The target was the Nitrosopumilus output domain-containing protein from Candidatus Marsarchaeota group 2.

Target sequence: MVLPLSEREAEIADCVDKVLTEVLGEFAKRAIMITMNEKGITPSDIVNQPDRFMDGLRSVFGSGAGVLEKAFIFEVCKRFRVDTRSVANLSFADLVKRMRNHSEG

Starting nanobody (VHH) binder, numbered sequentially along the chain: QVQLVESGGGLVQAGGSLRLSCAASGFTENIAASHWYRQAPGKEREWVAAIFHRGGLTHYADSVKGRFTISRDNAKNTVYLQMNSLKPEDTAVYYCNVLIVDEEFTLSHYWGQGTQVTVSS

Co-folded model of the target and the binder:
Amino acid sequence: MVLPLSEREAEIADCVDKVLTEVLGEFAKRAIMITMNEKGITPSDIVNQPDRFMDGLRSVFGSGAGVLEKAFIFEVCKRFRVDTRSVANLSFADLVKRMRNHSEG
Amino acid sequence: QVQLVESGGGLVQAGGSLRLSCAASGFTENIAASHWYRQAPGKEREWVAAIFHRGGLTHYADSVKGRFTISRDNAKNTVYLQMNSLKPEDTAVYYCNVLIVDEEFTLSHYWGQGTQVTVSS
Repeated sequence: MVLPLSEREAEIADCVDKVLTEVLGEFAKRAIMITMNEKGITPSDIVNQPDRFMDGLRSVFGSGAGVLEKAFIFEVCKRFRVDTRSVANLSFADLVKRMRNHSEG
Repeated sequence: QVQLVESGGGLVQAGGSLRLSCAASGFTENIAASHWYRQAPGKEREWVAAIFHRGGLTHYADSVKGRFTISRDNAKNTVYLQMNSLKPEDTAVYYCNVLIVDEEFTLSHYWGQGTQVTVSS
């Protein structure tokens, strides 16, 4: 079953929001999003420019952002019922691009 | 004013263990995340490990995975690095870094002064 693009994007964004809340809590999540917004990175970038979004997180957390990236990938795979082994070599940004551009082929 | 004090460094034989501590004080806010970095003579500073304080999730550089463990005690605002199976290549000054979120949602990184770890062969 293939969801419409807008629904896939909403689900991806929800996965990221869920992970940030569970790992950091609402207070730190809000602070991170404000800090990233000051750099011109908004929540819409999660799906529209995921490379810029991940660069923003790396600027805040350094190399430790890798934990968040792995958690995002896992949550997206869980939500879309994708085998994590099938995407083991993809970045979060690559996974988002794949999920946005997915079509019946 | 935010202060970070690293301790626990020293001289140890290869195969030995050390536990580093980084005690943070001078703030009322929560620590969101902490890191350990290290810098060997003549090399650039490299990242070692990270911990997210609320959930306790951890991440490690490949060179230390399985040998080092980062942990925290939120009540004491202290971050630890347990270093086991030490190698001469681990010789470096180790720095802690903490990310603090203030009441206005500003994120600030603070660095400790560093503690020397020397591993003899």

All structures and changes in binding described here were computed by a predictive model, and none was measured in the laboratory.

## Design 1

Four changes were made together in the starting binder, which served as the first reference: Phe52 to Ile, Arg54 to Leu and His59 to Met in CDR2, and Leu99 to Glu in CDR3. Phe52 had rested in a hydrophobic patch formed by target Val23, Leu24, Phe61, Val67 and Leu68. Arg54 had touched target Leu24 and Gly25, His59 had lain against target Gly66, Val67 and Lys70, and Leu99 had met target Phe61.

The design scored far below the reference and could not be placed reliably on the target. Losing an aromatic ring and bringing a charge near target Phe61 were plausible causes, but the four effects could not be separated.

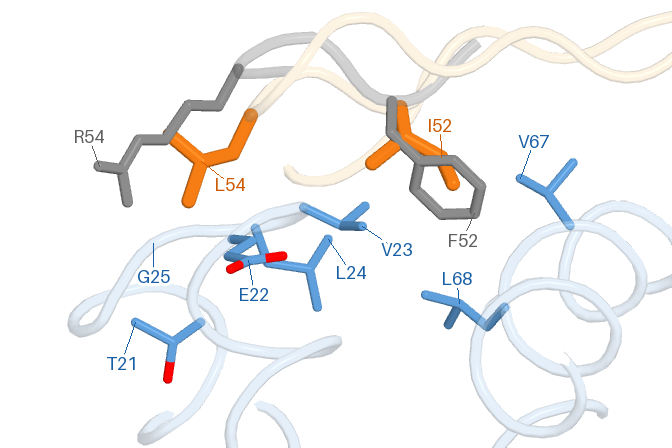
Binder Phe52 to Ile and Arg54 to Leu are overlaid on the reference pose near target Val23, Leu24, Gly25, Val67 and Leu68, with old side chains gray, new ones orange and target residues blue. Throughout, dashed lines are the polar contacts of just the one model drawn; some don't hold up in repeat predictions, and the text doesn't count them.

## Design 2

Binder Leu107, a CDR3 residue in contact with target Ala31, Ile32, Thr35 and Val60, was changed to Ala. Computed binding went down, and the reference was kept. The modelled arrangement was uncertain, but a lone methyl group was probably too short to cover this largely nonpolar helical surface.

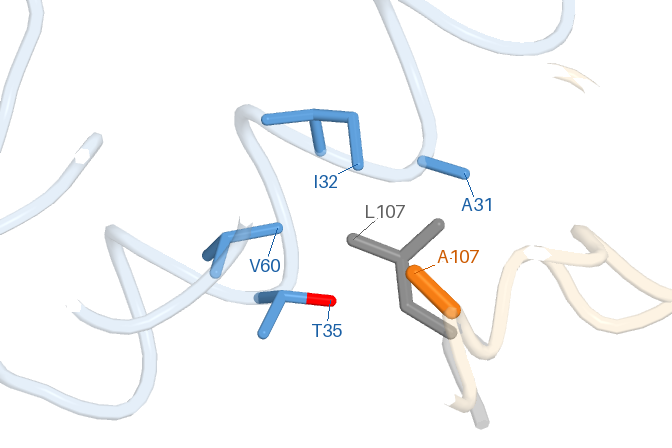
Binder Leu107 to Ala is shown with target Ala31, Ile32, Thr35 and Val60.

## Design 3

The single change Phe52 to Asn replaced the binder ring that had lain among target Val23, Leu24, Phe61, Val67 and Leu68. This design underperformed the reference in silico by a wide margin and yielded no dependable complex. A small polar amide would fill less of the patch and find few hydrogen-bonding partners among those side chains, which likely accounted for the loss.

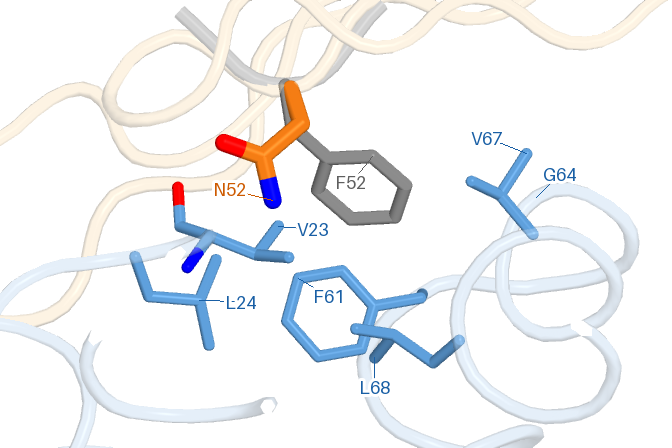
Binder Phe52 to Asn is overlaid on the reference pose among target Val23, Leu24, Phe61, Val67 and Leu68.

## Design 4

In the binder's CDR3, Glu103, which only grazed target Phe27, was changed to Arg. The design scored about level with the reference and was not adopted. Arg103 remained just as marginal, while binder Leu107 lost its contact with target Val60. Tolerance of a full charge reversal suggested that this side chain contributed little to the interface.

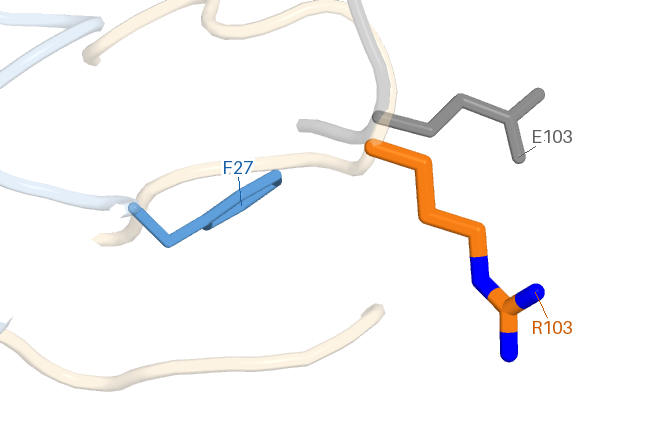
Binder Glu103 to Arg is shown beside target Phe27.

## Design 5

Binder Phe105 in CDR3 had lain along a target helix, against Phe27, Arg30, Ala31 and Ile34. Changing Phe105 to Gln was predicted to weaken binding, so the reference stood. No trustworthy contacts could be assigned to the glutamine. Its flexible, polar side chain was presumably a poor substitute for the broad, flat face of a ring.

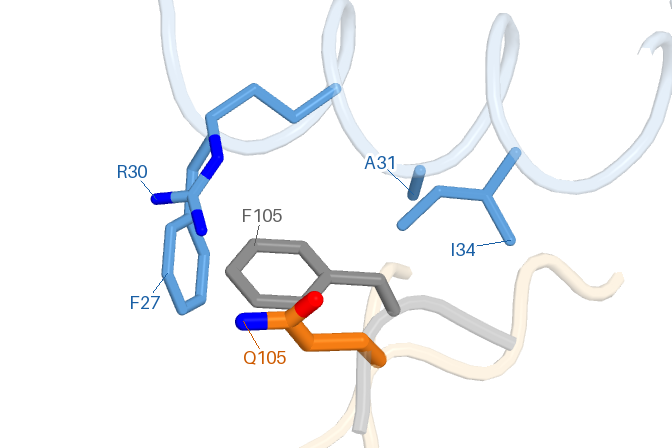
Binder Phe105 to Gln is shown with target Phe27, Arg30, Ala31 and Ile34.

## Design 6

The change Leu107 to Arg altered the binder residue facing target Ala31, Ile32, Thr35 and Val60. The result was inferior to the reference by the score, and its position on the target was unresolved. Arginine offered ample length, but none of these target residues could neutralize its charge, which probably made it costly to bury.

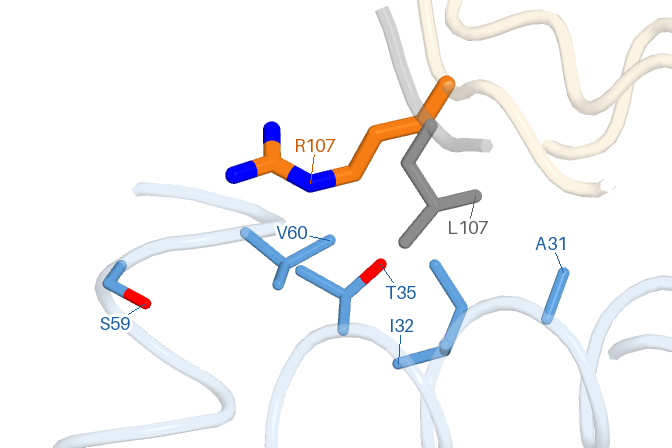
Binder Leu107 to Arg is shown with target Ala31, Ile32, Thr35, Ser59 and Val60.

## Design 7

Binder Leu107, next to target Ala31, Ile32, Thr35 and Val60, was changed to Phe. The design scored below the reference, without a reliable binding geometry. Since phenylalanine is also hydrophobic, nonpolar character alone appeared insufficient. Together with the Ala and Arg results, this pointed to a site suited to the size and branched shape of leucine.

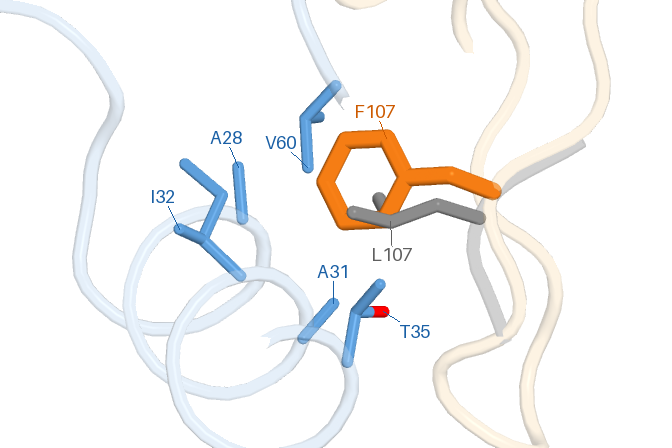
Binder Leu107 to Phe is shown with target Ala28, Ala31, Ile32, Thr35 and Val60.

## Design 8

The change Phe105 to Pro replaced the binder ring that had covered target Phe27, Arg30, Ala31 and Ile34. Computed binding fell sharply, and the starting binder remained the reference. The complex could not be modelled with confidence. Besides removing the aromatic surface, proline restricts the backbone and lacks an amide hydrogen, so it may have distorted CDR3 in a way that glutamine did not.

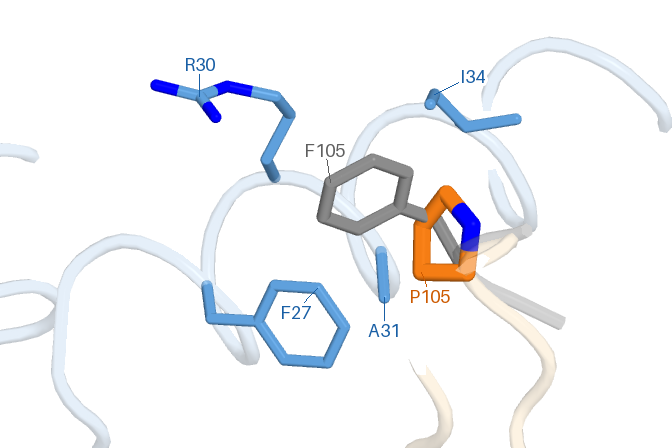
Binder Phe105 to Pro is shown with target Phe27, Arg30, Ala31 and Ile34.

## Design 9

Binder His109 in CDR3, which formed a hydrogen bond to the backbone of target Val60, was changed to Asn. Predicted binding was essentially unchanged, and His109 was retained. Asn109 only brushed target Val60 and no longer made the bond, implying that this interaction carried little weight.

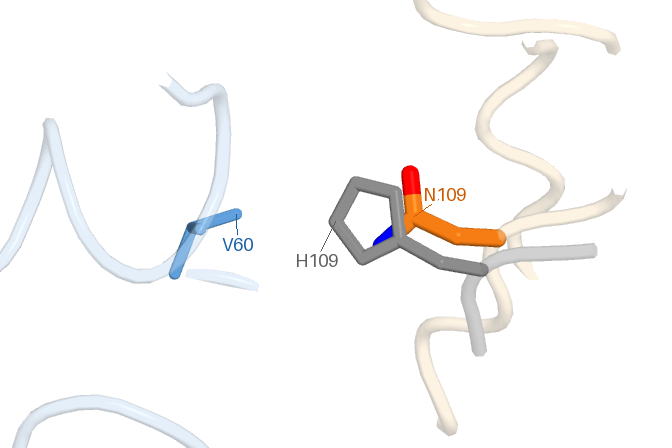
Binder His109 to Asn is shown beside target Val60.

## Design 10

This design combined four binder changes: Ala33 to Leu in CDR1, Gly55 to Val in CDR2, and Ile100 to Val and Phe105 to Tyr in CDR3. Ala33 had touched target Phe61, Gly55 had only skimmed target Val23, and Ile100 had made no consistent contact. Phe105 had rested on target Phe27, Arg30, Ala31 and Ile34.

The design greatly outperformed the reference in silico and replaced it, carrying all four changes forward. Leu33 reached target Gly64 as well as Phe61, and Val55 settled against target Val23. Tyr105 kept the partners of the old ring, and Val100 still lacked a steady one. Elsewhere, binder Arg54 gained a contact with target Val23 and a hydrogen bond to the backbone of target Glu22, while binder Leu107 lost target Val60. Fuller nonpolar packing at binder positions 33 and 55 was a plausible explanation, although no individual change could be credited.

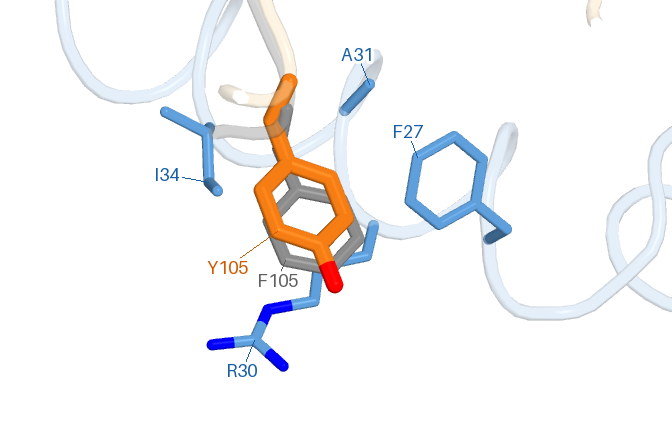
Binder Phe105 to Tyr is shown with target Phe27, Arg30, Ala31 and Ile34.

## Design 11

Binder Val101 in CDR3, then touching target Phe27 and Ala28, was changed to Pro. The design was comparable to the new reference by the score and was not taken further. Pro101 contacted only target Phe27, which binder Glu29 now also met, and binder Leu107 lost its contact with target Thr35. These small shifts may have offset one another.

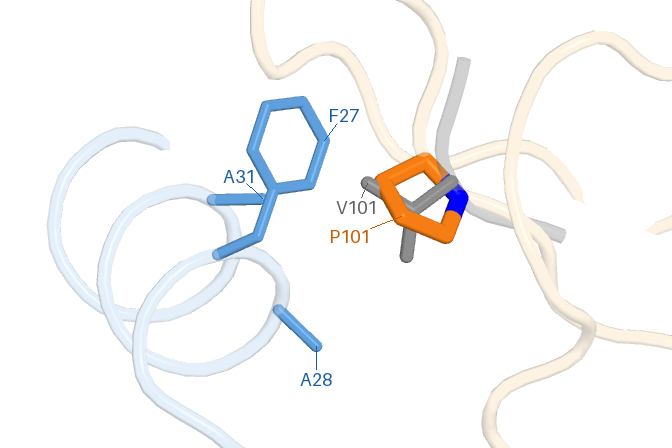
Binder Val101 to Pro is shown with target Phe27, Ala28 and Ala31.

## Design 12

The change Asn30 to Gln lengthened a binder CDR1 side chain that had made only glancing contact with target Phe27. Computed binding stayed about the same, and the reference was kept. Gln30 had no persistent contact with the target, consistent with a peripheral position where either amide served equally.

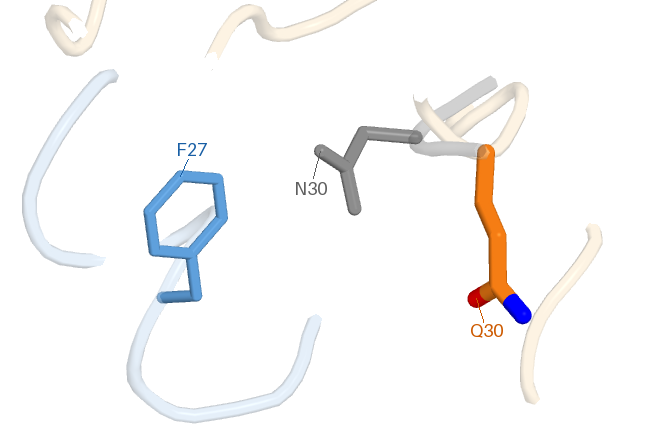
Binder Asn30 to Gln is shown near target Phe27.

## Design 13

Binder His59 in CDR2, which lay against target Val67 and Lys70, was changed to Asp. This was predicted to strengthen binding, and the design became the reference. Asp59 preserved both contacts and added a salt bridge with target Lys70, while binder Leu57 gained a contact with target Val23. A short acidic side chain beside the positively charged lysine probably supplied the benefit.

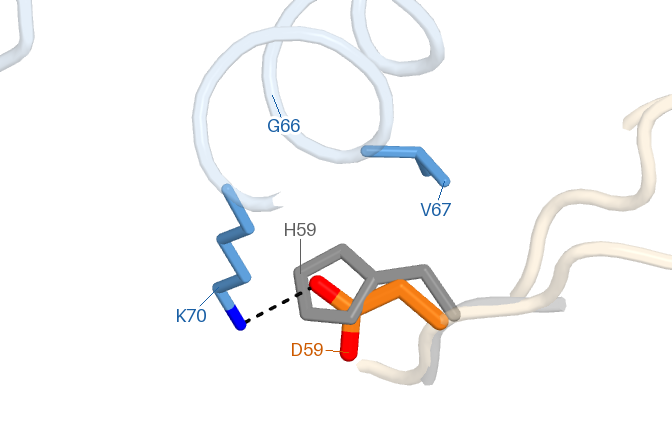
Binder His59 to Asp is shown with target Gly66, Val67 and Lys70.

## Design 14

The change Asp59 to Glu added a methylene group to the binder residue that touched target Val67 and paired with target Lys70. The design scored below the reference, so Asp59 stayed. Glu59 made the same contacts, including the salt bridge, and these therefore did not explain the decline. The longer, more flexible side chain may have been harder to hold in a favorable geometry.

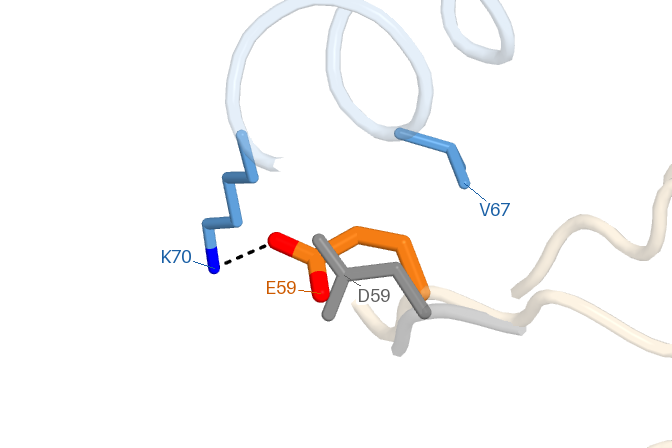
Binder Asp59 to Glu is shown with target Val67 and Lys70.

## Design 15

Binder His35 in CDR1, hydrogen-bonded to the backbone of target Phe61, was changed to Arg. The design was far inferior by the score and was set aside. Arg35 still bonded to that backbone, so the contacts offered no clear cause. One possibility was that a long, charged side chain fitted poorly so close to the target's main chain around Gly62.

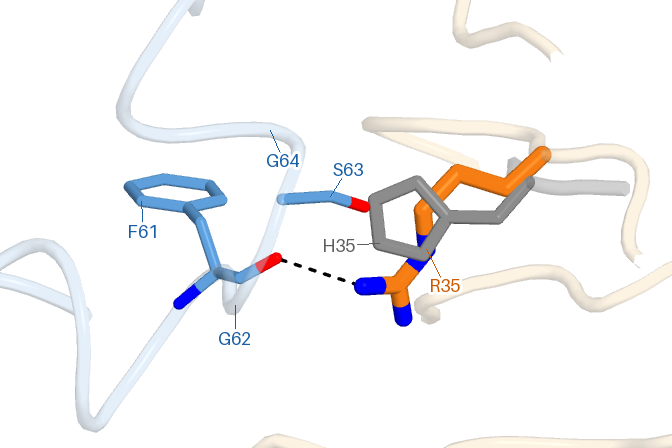
Binder His35 to Arg is shown with target Phe61, Gly62, Ser63 and Gly64.

## Design 16

Binder Tyr105 was changed to Val. In the reference, the tyrosine had covered target Phe27, Arg30, Ala31 and Ile34 and had formed a hydrogen bond with that arginine. Computed binding dropped steeply, and Tyr105 was retained. Val105 kept the other packing partners but lost target Ile34 and the hydrogen bond. As with Gln and Pro, the result suggested that spanning this stretch of helix called for a large aromatic ring.

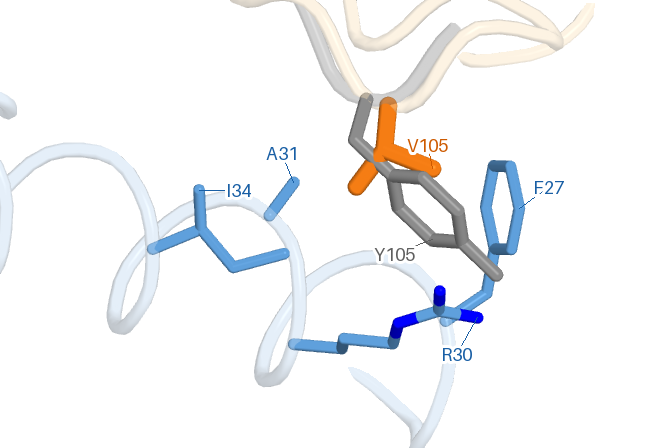
Binder Tyr105 to Val is shown with target Phe27, Arg30, Ala31 and Ile34.

## Design 17

In the binder's CDR3, Asp102, which scarcely reached target Phe27, was changed to Thr. The design performed on a par with the reference in silico and was not carried forward. Thr102 was similarly peripheral, and binder Leu107 lost its contact with target Ala31. As at binder position 103, the negative charge seemed dispensable.

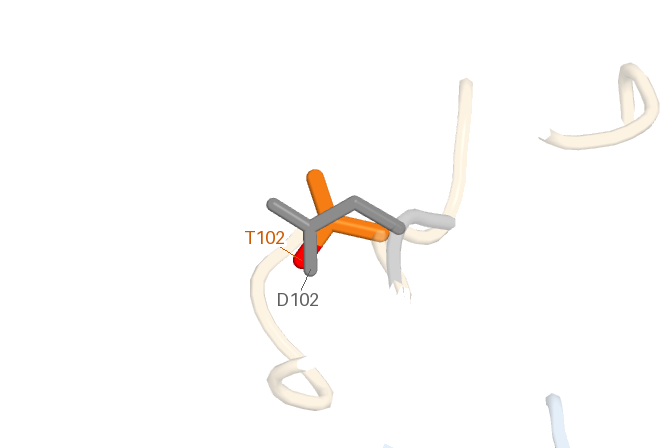
Binder Asp102 to Thr is shown, with no target residue near enough to be drawn.

## Design 18

Binder Ala32 in CDR1, which had no stable contact with the target, was changed to Val. The design scored above the reference and took its place. Val32 lightly touched target Leu24, Ala28 and Phe61, while binder Val101 lost its contact with target Ala28. Such faint contacts gave only a partial explanation, but the added methyl groups may have filled space at the edge of the hydrophobic patch or steadied CDR1.

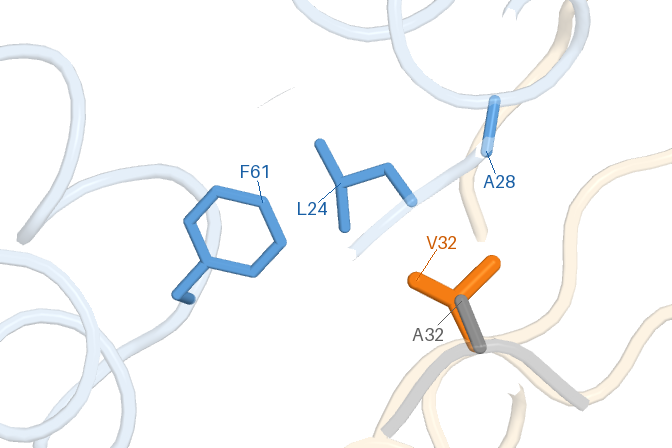
Binder Ala32 to Val is shown with target Leu24, Ala28 and Phe61.

## Design 19

Four binder changes were introduced together: Leu33 to Ile, Phe52 to Tyr, Tyr105 to His and Leu107 to Glu. Leu33 had touched target Phe61 and Gly64, and Phe52 had contacted both of these along with target Val23, Leu24, Val67 and Leu68. Tyr105 had lain on target Phe27, Arg30, Ala31 and Ile34, and Leu107 on target Ala31 and Ile32.

The design heavily underperformed the reference in silico, and none of its changes was kept. Ile33 lost target Phe61, and binder His35 lost target Ser63. His105 and Tyr52 retained their predecessors' partners, with Tyr52 adding a hydrogen bond to the backbone of target Gly64. Glu107 kept target Ile32 and exchanged Ala31 for Thr35, to which it also hydrogen-bonded. The new bonds may not have repaid the cost of stripping water from polar groups at nonpolar sites, though no single change could be blamed.

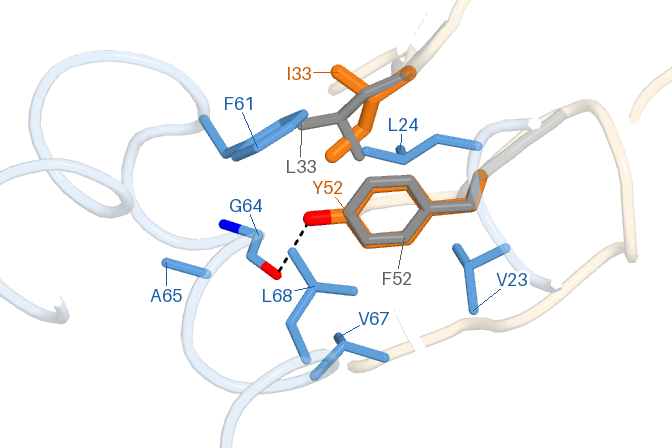
Binder Phe52 to Tyr and Leu33 to Ile are shown with target Val23, Leu24, Phe61, Gly64, Val67 and Leu68.

## Overall result

Design 18 was the best overall, scoring far above the starting binder with a confidently predicted interface. It carried Ala32 to Val, Ala33 to Leu, Gly55 to Val, His59 to Asp, Ile100 to Val and Phe105 to Tyr.

Final binder sequence: QVQLVESGGGLVQAGGSLRLSCAASGFTENIVLSHWYRQAPGKEREWVAAIFHRVGLTDYADSVKGRFTISRDNAKNTVYLQMNSLKPEDTAVYYCNVLVVDEEYTLSHYWGQGTQVTVSS

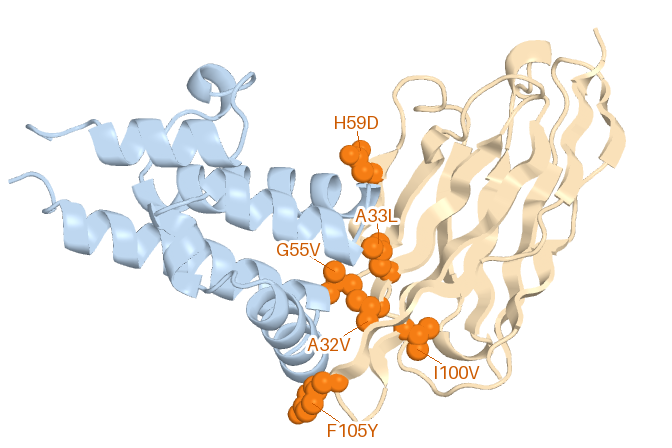
The whole final complex is shown with the target pale blue, the binder pale orange and the side chains that differ from the start as orange spheres.

The predictions favored a binder that covered the target's nonpolar helical surface with closely fitting side chains. Central to this were binder Phe52 in the patch around target Leu24, Phe61 and Leu68, a large aromatic residue (Phe or Tyr) at binder position 105 along target Phe27 to Ile34, and binder Leu107 against target Ala31 and Ile32. Computed binding rose with added aliphatic bulk at binder Val32, and with a set of changes that included Leu33 and Val55. Among polar binder residues, the predictions preferred Asp59 over His or Glu opposite target Lys70, and His35 over Arg at the backbone of target Phe61.

The substitutions tried at binder positions 30, 101, 102, 103 and 109 made little predicted difference. The predictions argued against a small polar residue at binder position 52, loss of the ring at 105, and a smaller, aromatic or charged replacement for Leu107. They also disfavored making these three positions more polar together, as in Design 19, even though new hydrogen bonds appeared.